Interviewer: The target is a tetratricopeptide repeat protein from Acinetobacter: SEPDPMLAIEYYQKAVKENFYPAINNLADIYENGSGVEQNINKAVELYNIAAEQGIAAAEWSLGLLYFNGDLVDQNIPLAQYWLQKAEANGWFPAQDLLISIDENYQKI

The starting nanobody is: QVKLQESGGGLVQPGESLTLSCAVSVRVSSLVAAGWYRQAPGKQREMVASINLVDSTNYLDSVKGRFTVSRDNTKNTVKLQMNSLKPEDTAIYYCNAKRAETPYVYDYWGQGTQVTVSS

Predicted complex (target, then binder):
């Protein structure tokens, strides 16, 4: 069909080769959610790490959520806090509220 | 972009129970908050129940103890268990989700499902 999720994926894959980091984050989101392709968390995490290491706040946020939630990857609260702190430092202010909530709920353990 | 689809509404007698379900097109674990609002004829839409990323919940006073909101990260659903229903609970119930997307936190809404409790 004409609106083809595989065409969007091909576009983002080209962007990866050209180090266009915001598009890398979008491709990671596609794999995390299985949007038009089979869900692939290992690929999503790989792509999120590429974008997050370059300071893309949305990717830092997504990694933080993945490690906080522990539903697709094993939960890792220290790693979640690390990425959320990076996202906050890069202007992603929803990370601030989550960091406060984590401190309130996980500090005693 | 984020799509929400409610189900489970209907007509019931006072004292009966209903379970509302909301299917979410993205991982529900990625939502900053999700929940349920309702609107009765001639009234303003009001928050009924909400749940956030750390499973902290908040309820409208008149439903506290009778309604329970939950989320299922495996099935990507948000649910509202409604017990001890009363005629004043009659309303259209809307699923709501809040997602952090550059540069804002955006609200998404379902189409609503009618809940009618006989008087």
């Amino acid at each position: 069909s004409e609106p083809d999720p595989m065409l969007a994926i091909e576009y983002y894959q080209k962007a990866v080769k050209e180090n266009f980091y915001p598009a890398i984050n979008n491709l990671a989101d596609i794999y995390e959610n299985g949007s038009g392709v089979e869900q692939n968390i290992n690929k999503a995490v790989e792509l999120y790490n590429i974008a997050a290491e370059q300071g893309i706040a949305a990717a830092e946020w997504s990694l933080g959520l993945l490690y906080f939630n522990g539903d697709l990857v094993d939960q890792n609260i220290p790693l979640a806090q690390y990425w959320l702190q990076k996202a906050e430092a890069n202007g992603w202010f929803p990370a601030q509220d989550l960091l406060i909530s984590i401190d309130e709920n996980y500090q005693k353990i | 972009q984020v799509k929400l689809q409610e189900s489970g509404g209907g007509l019931v007698q006072p004292g009966e129970s209903l379970t509302l379900s909301c299917a979410v097109s993205v991982r529900v674990s990625s939502l900053v908050a999700a929940g349920w609002y309702r609107q009765a004829p001639g009234k303003q839409r009001e928050m009924v129940a909400s749940i956030n990323l750390v499973d902290s919940t908040n309820y409208l006073d008149s439903v506290k103890g009778r309604f329970t909101v939950s989320r299922d990260n495996t099935k990507n659903t948000v649910k509202l268990q409604m017990n001890s229903l009363k005629p004043e609970d009659t309303a259209i119930y809307y699923c709501n989700a809040k997602r952090a997307e550059t540069p804002y936190v955006y609200d998404y809404w379902g189409q609503g499902t009618q809940v009618t409790v006989s008087s």

Designer: Every structure and outcome here is computed, and none is measured.

Interviewer: Numbering sequentially along each chain, the first candidate makes binder changes V54M and A100K. What happens?

Designer: Val54 in CDR2 rests against target Phe68 and Ser101, and Ala100 in CDR3 against target Trp61, Trp92 and Pro94. The candidate ranks far lower than the start, which remains our template. It has no reliable pose, but a long, charged lysine may fit poorly among those rings.

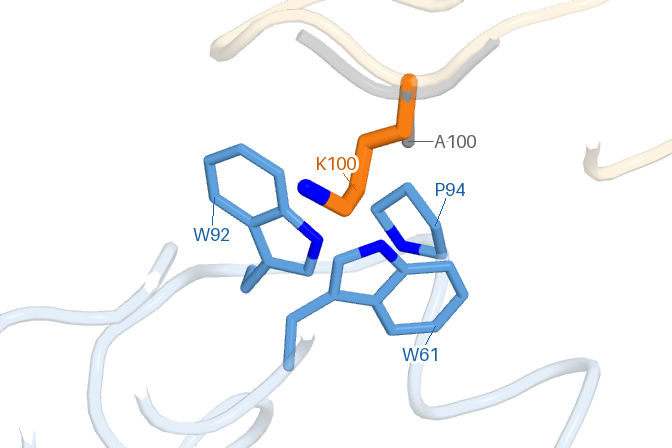
A100K overlaid on the template's pose, with the old side chain gray, the new one orange, and target Trp61, Trp92 and Pro94 blue. In every panel, a dashed line is a polar contact in that particular model; only those that persist from model to model count as bonds in the text.

Interviewer: What about V54Y with V105I?

Designer: Val54 leans on target Phe68 and Ser101, while Val105 in CDR3 grazes target Pro94. Predicted affinity is much lower, and the placement is uncertain. Tyrosine may be too bulky here, though neither change is tested alone.

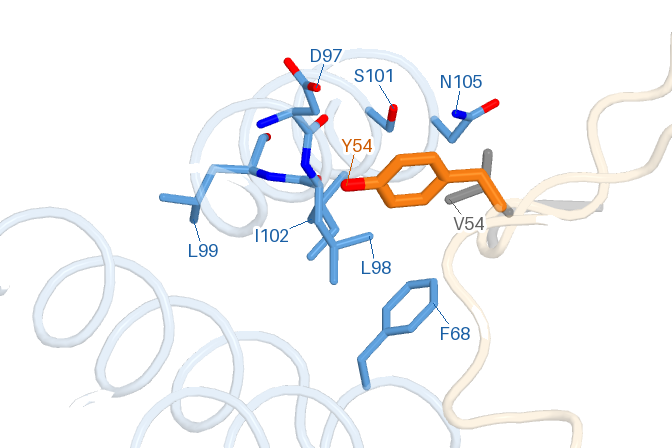
V54Y overlaid on the template's pose, near target Phe68, Leu98 and Ser101.

Interviewer: And R99K with A100T, both in CDR3?

Designer: Arg99 forms a salt bridge with target Asp29, and Ala100 sits against the target's tryptophans and Pro94. This candidate ranks lower, without a dependable pose. Lysine keeps the charge, so one possibility is that the larger, more polar threonine suits that nonpolar patch poorly.

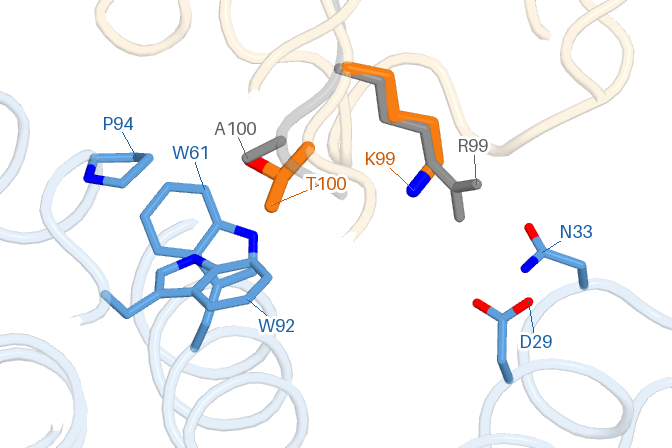
R99K and A100T overlaid on the template's pose, near target Asp29, Trp61 and Trp92.

Interviewer: How do R27W and V32M fare in CDR1?

Designer: Arg27 forms salt bridges with target Glu32 and Asp71, lies against target Leu72, and has a backbone hydrogen bond with target Asn33. Val32 touches target Trp61. The pair underperforms badly in silico, with no clear placement. Tryptophan cannot pair with those acids, a likely cost.

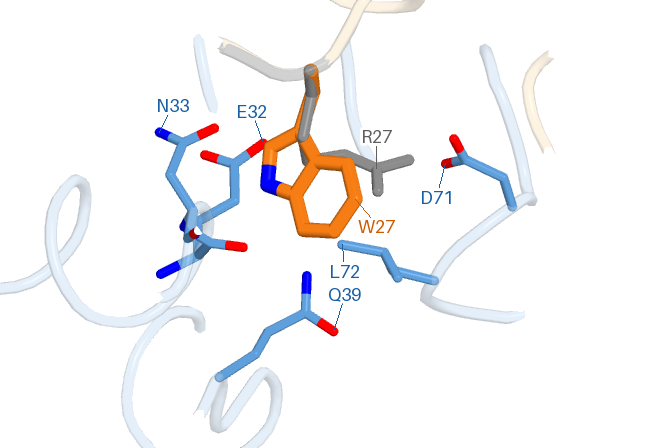
R27W overlaid on the template's pose, near target Glu32, Asp71 and Leu72.

Interviewer: What of R27K, S29L and S30Y together?

Designer: Near Arg27 and its salt bridges, Ser29 hydrogen-bonds to target Asp71 and has a backbone bond with target Asn69. Ser30 brushes target Leu65. The candidate ranks far lower and has no trustworthy pose. Lysine may not reproduce arginine's geometry, or the bulky replacements for the serines may crowd the loop.

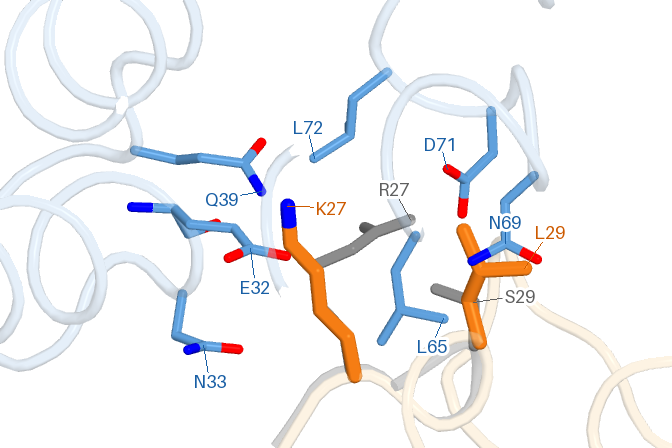
R27K and S29L overlaid on the template's pose, near target Glu32, Asn69 and Asp71.

Interviewer: What do T102S and Y104E do in CDR3?

Designer: Thr102 rests on target Trp92, and Tyr104 has no lasting target contact. Predicted affinity is much higher, so this becomes the template. Ser102 only grazes that tryptophan, and Glu104 finds no steady partner either. The contacts don't explain the gain, and neither change can take the credit alone.

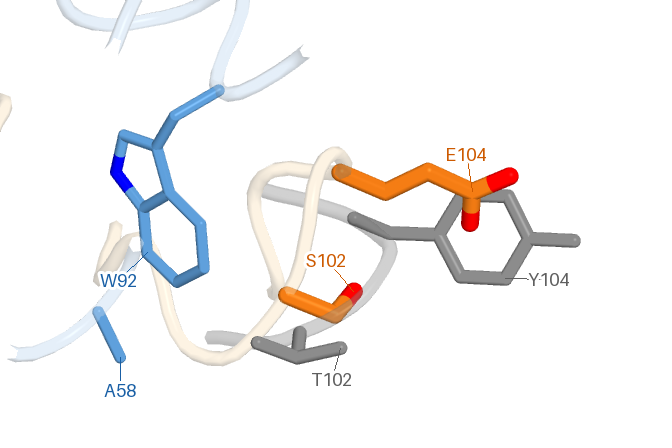
T102S and Y104E, with target Ala58 and Trp92.

Interviewer: On that template, what about R27W, S29Y and S102F?

Designer: Arg27 pairs with target Glu32 and Asp71, Ser29 bonds to target Asn69 and Asp71, and Ser102 skims target Trp92. The candidate ranks far lower. No pose is reliable, but these large aromatics probably disrupt the polar contacts of CDR1.

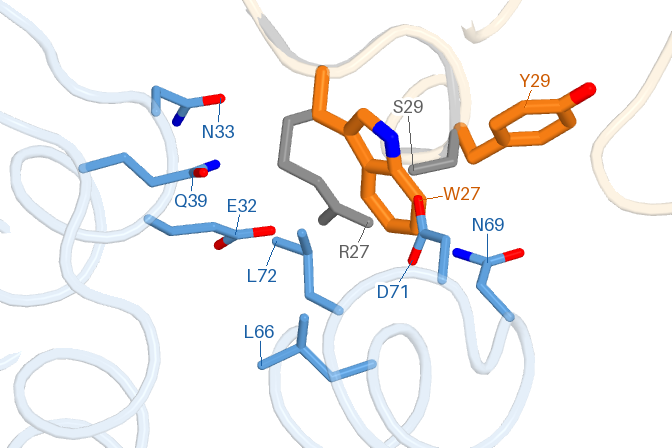
R27W and S29Y overlaid on the template's pose, near target Glu32, Asn69 and Asp71.

Interviewer: And S30R, S102H and V105L?

Designer: Ser30 and Ser102 lightly touch target Leu65 and Trp92 respectively, and Val105 now rests on target Pro94. This underperforms the template in silico. Arg30 gains salt bridges with target Asp29 and Glu32, hydrogen-bonds to target Ser62 and lies against target Leu65. The other changes preserve their contacts, but binder Val26 loses target Asn33. The new bridges may add little because binder Arg99 and Arg27 already serve those acids.

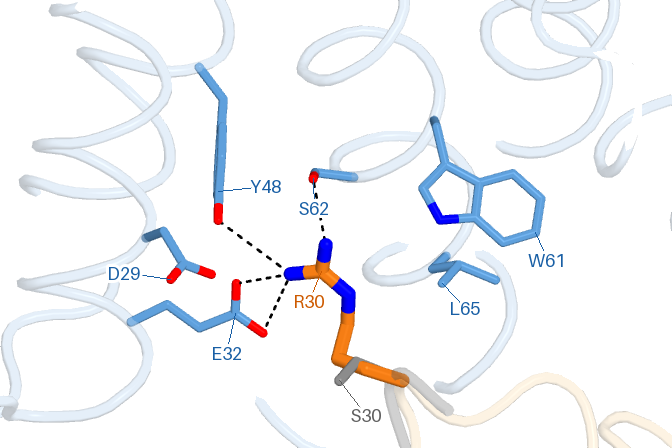
S30R, with target Asp29, Glu32, Ser62 and Leu65.

Interviewer: What happens with S29A and S30G?

Designer: Ser29 bonds to target Asn69 and Asp71, while Ser30 just reaches target Leu65. Predicted affinity is lower. Ala29 keeps the backbone bond but loses the bond to the aspartate, and Gly30 still grazes the leucine. The missing hydroxyl or glycine's added flexibility could be responsible; this pair cannot separate them.

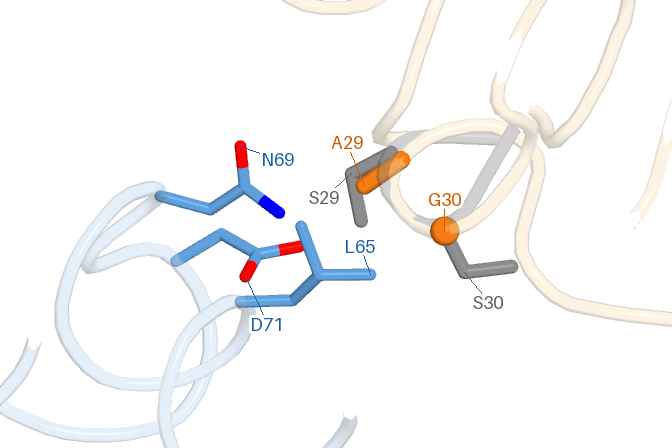
S29A and S30G, with target Leu65, Asn69 and Asp71.

Interviewer: How about L53M with E101Y?

Designer: Leu53 in CDR2 nestles against target Trp61, Leu65 and Leu98, and Glu101 in CDR3 brushes target Trp92. The candidate ranks far lower. Met53 keeps those partners and adds target Pro94, while Tyr101 meets target Asn26 and Asp29. However, the pose shifts, and binder Ala100 and Val105 both lose that proline. The new contacts may come at the expense of the overall fit.

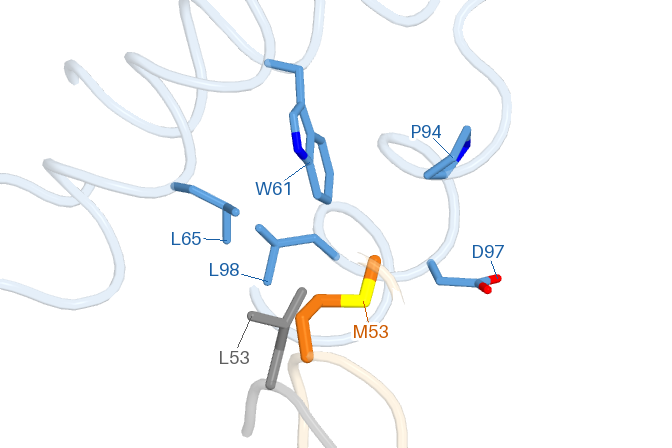
L53M, with target Trp61, Leu65, Pro94 and Leu98.

Interviewer: What do S29G, R99Y and E104Y give?

Designer: Ser29 bonds to target Asn69 and Asp71, Arg99 pairs with target Asp29, and Glu104 has no steady partner. Predicted affinity is much lower, with the pose unresolved. Losing the positive charge at 99 plausibly hurts, though the candidate also introduces a flexible glycine and reverses an adopted change.

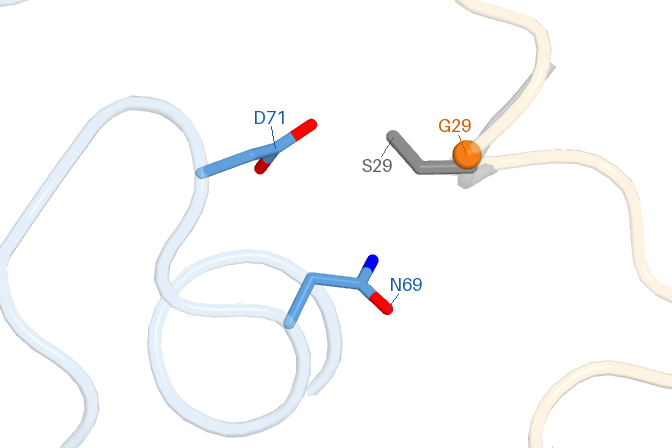
S29G overlaid on the template's pose, near target Asn69 and Asp71.

Interviewer: And R27Q with S102Y?

Designer: Arg27 bridges target Glu32 and Asp71, and Ser102 skims target Trp92. This heavily underperforms in silico and cannot be placed with confidence. Glutamine can form hydrogen bonds but has no charge, so polarity alone may not satisfy those acids.

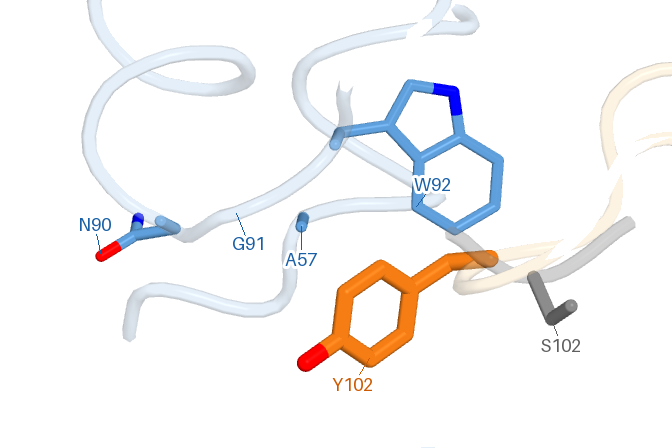
S102Y overlaid on the template's pose, near target Asn90, Gly91 and Trp92.

Interviewer: What about R27V and S102I at the same positions?

Designer: They replace the same salt-bridging arginine and lightly touching serine. The candidate ranks far lower, with no convincing pose. Valine has neither arginine's reach nor its charge, which probably matters, although isoleucine may contribute.

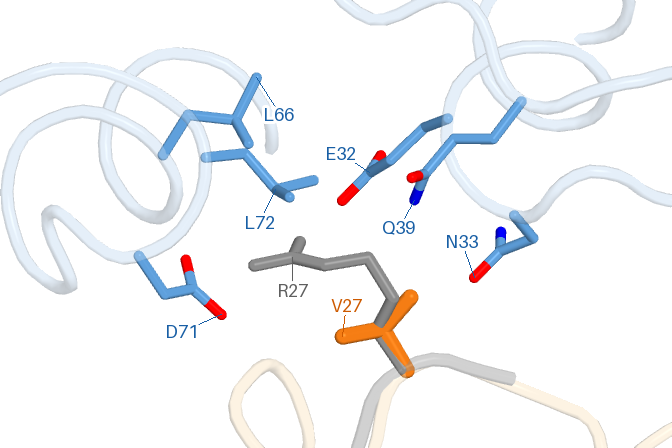
R27V overlaid on the template's pose, near target Glu32, Asp71 and Leu72.

Interviewer: How does S29T with L53F compare?

Designer: Ser29 bonds to target Asn69 and Asp71, and Leu53 meets target Trp61, Leu65 and Leu98. Predicted affinity is far lower, and the placement is uncertain. Threonine keeps a hydroxyl and phenylalanine stays hydrophobic, which suggests a problem of size or shape at either site.

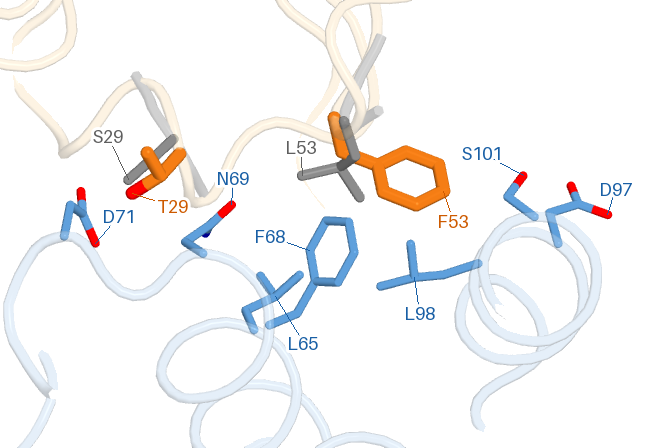
S29T and L53F overlaid on the template's pose, near target Leu65, Asn69, Asp71 and Leu98.

Interviewer: What of R99S with S102P?

Designer: Arg99 pairs with target Asp29, while Ser102 grazes target Trp92. In silico, this underperforms by a wide margin and yields no dependable pose. Serine cannot form the salt bridge, and proline may force CDR3 into another shape.

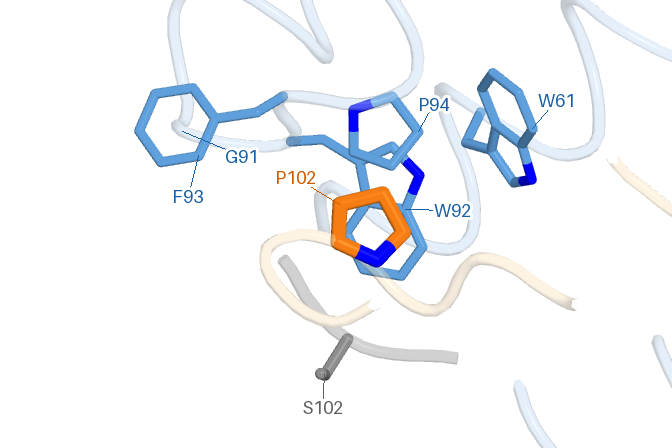
S102P overlaid on the template's pose, near target Trp61, Trp92 and Pro94.

Interviewer: And S29A, L53V and R99K?

Designer: Ser29 bonds to target Asn69 and Asp71, Leu53 sits against target Trp61, Leu65 and Leu98, and Arg99 pairs with target Asp29. The candidate ranks higher and becomes the template. Ala29 keeps only the backbone bond, Val53 keeps leucine's partners, and Lys99 keeps the salt bridge. Binder Val32, Ser102 and Val105 gain target Pro94, Pro22 and Trp92 respectively, while binder Ala100 and Val105 lose target Pro94.

The smaller valine may let the loops settle better, but it is never tested alone. S29A and R99K each appear in a lower-ranking candidate too, so the accompanying changes seem to matter.

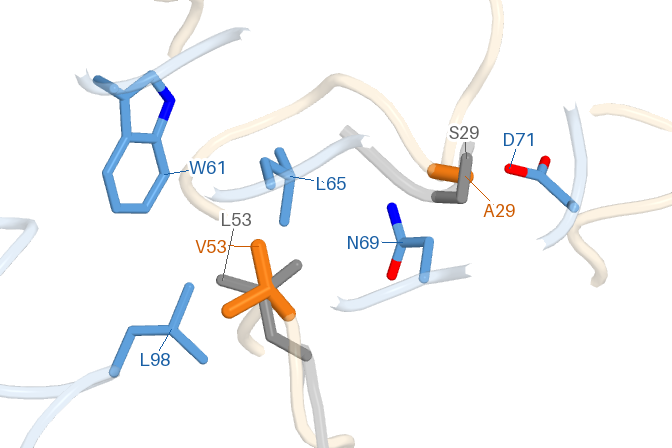
L53V and S29A, with target Trp61, Leu65, Asn69, Asp71 and Leu98.

Interviewer: What happens with V26P and S30R in CDR1?

Designer: Val26 rests on target Asn33, and Ser30 now brushes target Glu32, Asn33 and Leu65. Predicted affinity is much lower, with no reliable pose. Proline may distort the loop beside binder Arg27, or the added arginine may crowd it.

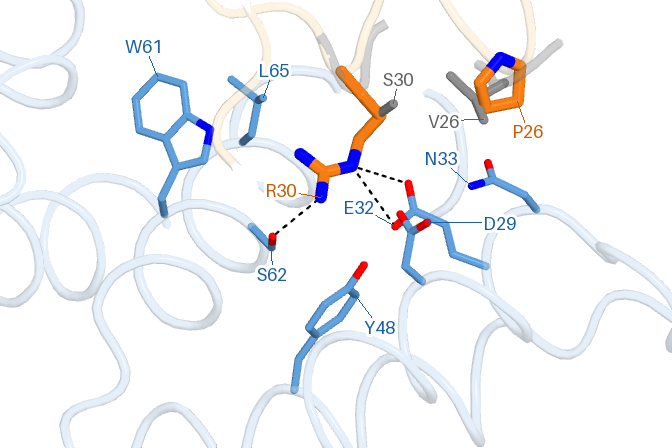
V26P and S30R, with target Asp29, Glu32, Asn33 and Leu65.

Interviewer: Which design ranks highest overall?

Designer: The one carrying S29A, L53V, R99K, T102S and Y104E. It far outperforms the start in silico, and its interface is confidently predicted: QVKLQESGGGLVQPGESLTLSCAVSVRVASLVAAGWYRQAPGKQREMVASINVVDSTNYLDSVKGRFTVSRDNTKNTVKLQMNSLKPEDTAIYYCNAKKAESPEVYDYWGQGTQVTVSS

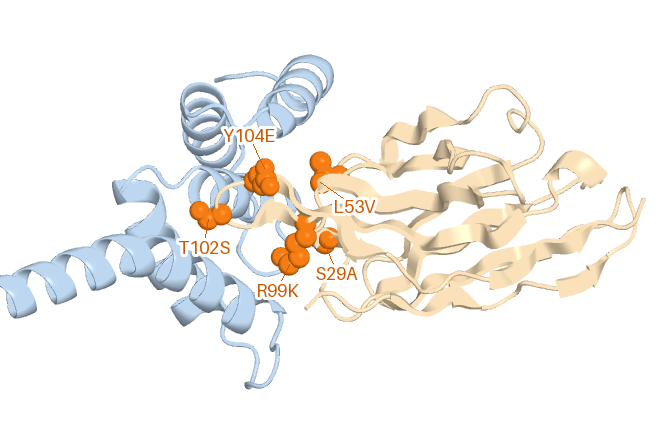
The whole final complex, with the target pale blue, the binder pale orange and the side chains that differ from the start as orange spheres.

Interviewer: So what does this target want from a binder?

Designer: The predictions favor well-placed positive charges around a compact hydrophobic center. Binder Arg27 pairs with target Glu32 and Asp71, and every candidate replacing it ranks far lower, even with lysine. At binder position 99, either lysine or arginine reaches target Asp29.

Small nonpolar side chains carry the center: binder Val32 on target Trp61 and Pro94, Val53 on target Trp61, Leu65 and Leu98, Val54 on target Phe68, and Ala100 and Val105 on target Trp92. In the binder's loops, the predictions also favor alanine or serine at 29, serine at 30, and Ser102 together with Glu104.

Because the changes always come in groups, each position's preference is an inference. Still, the predictions argue against removing the charge at binder positions 27 or 99, putting glycine or proline at the loop positions tried, or adding bulk at 29, 30, 53, 54, 100 or 102, even where a larger side chain makes new contacts.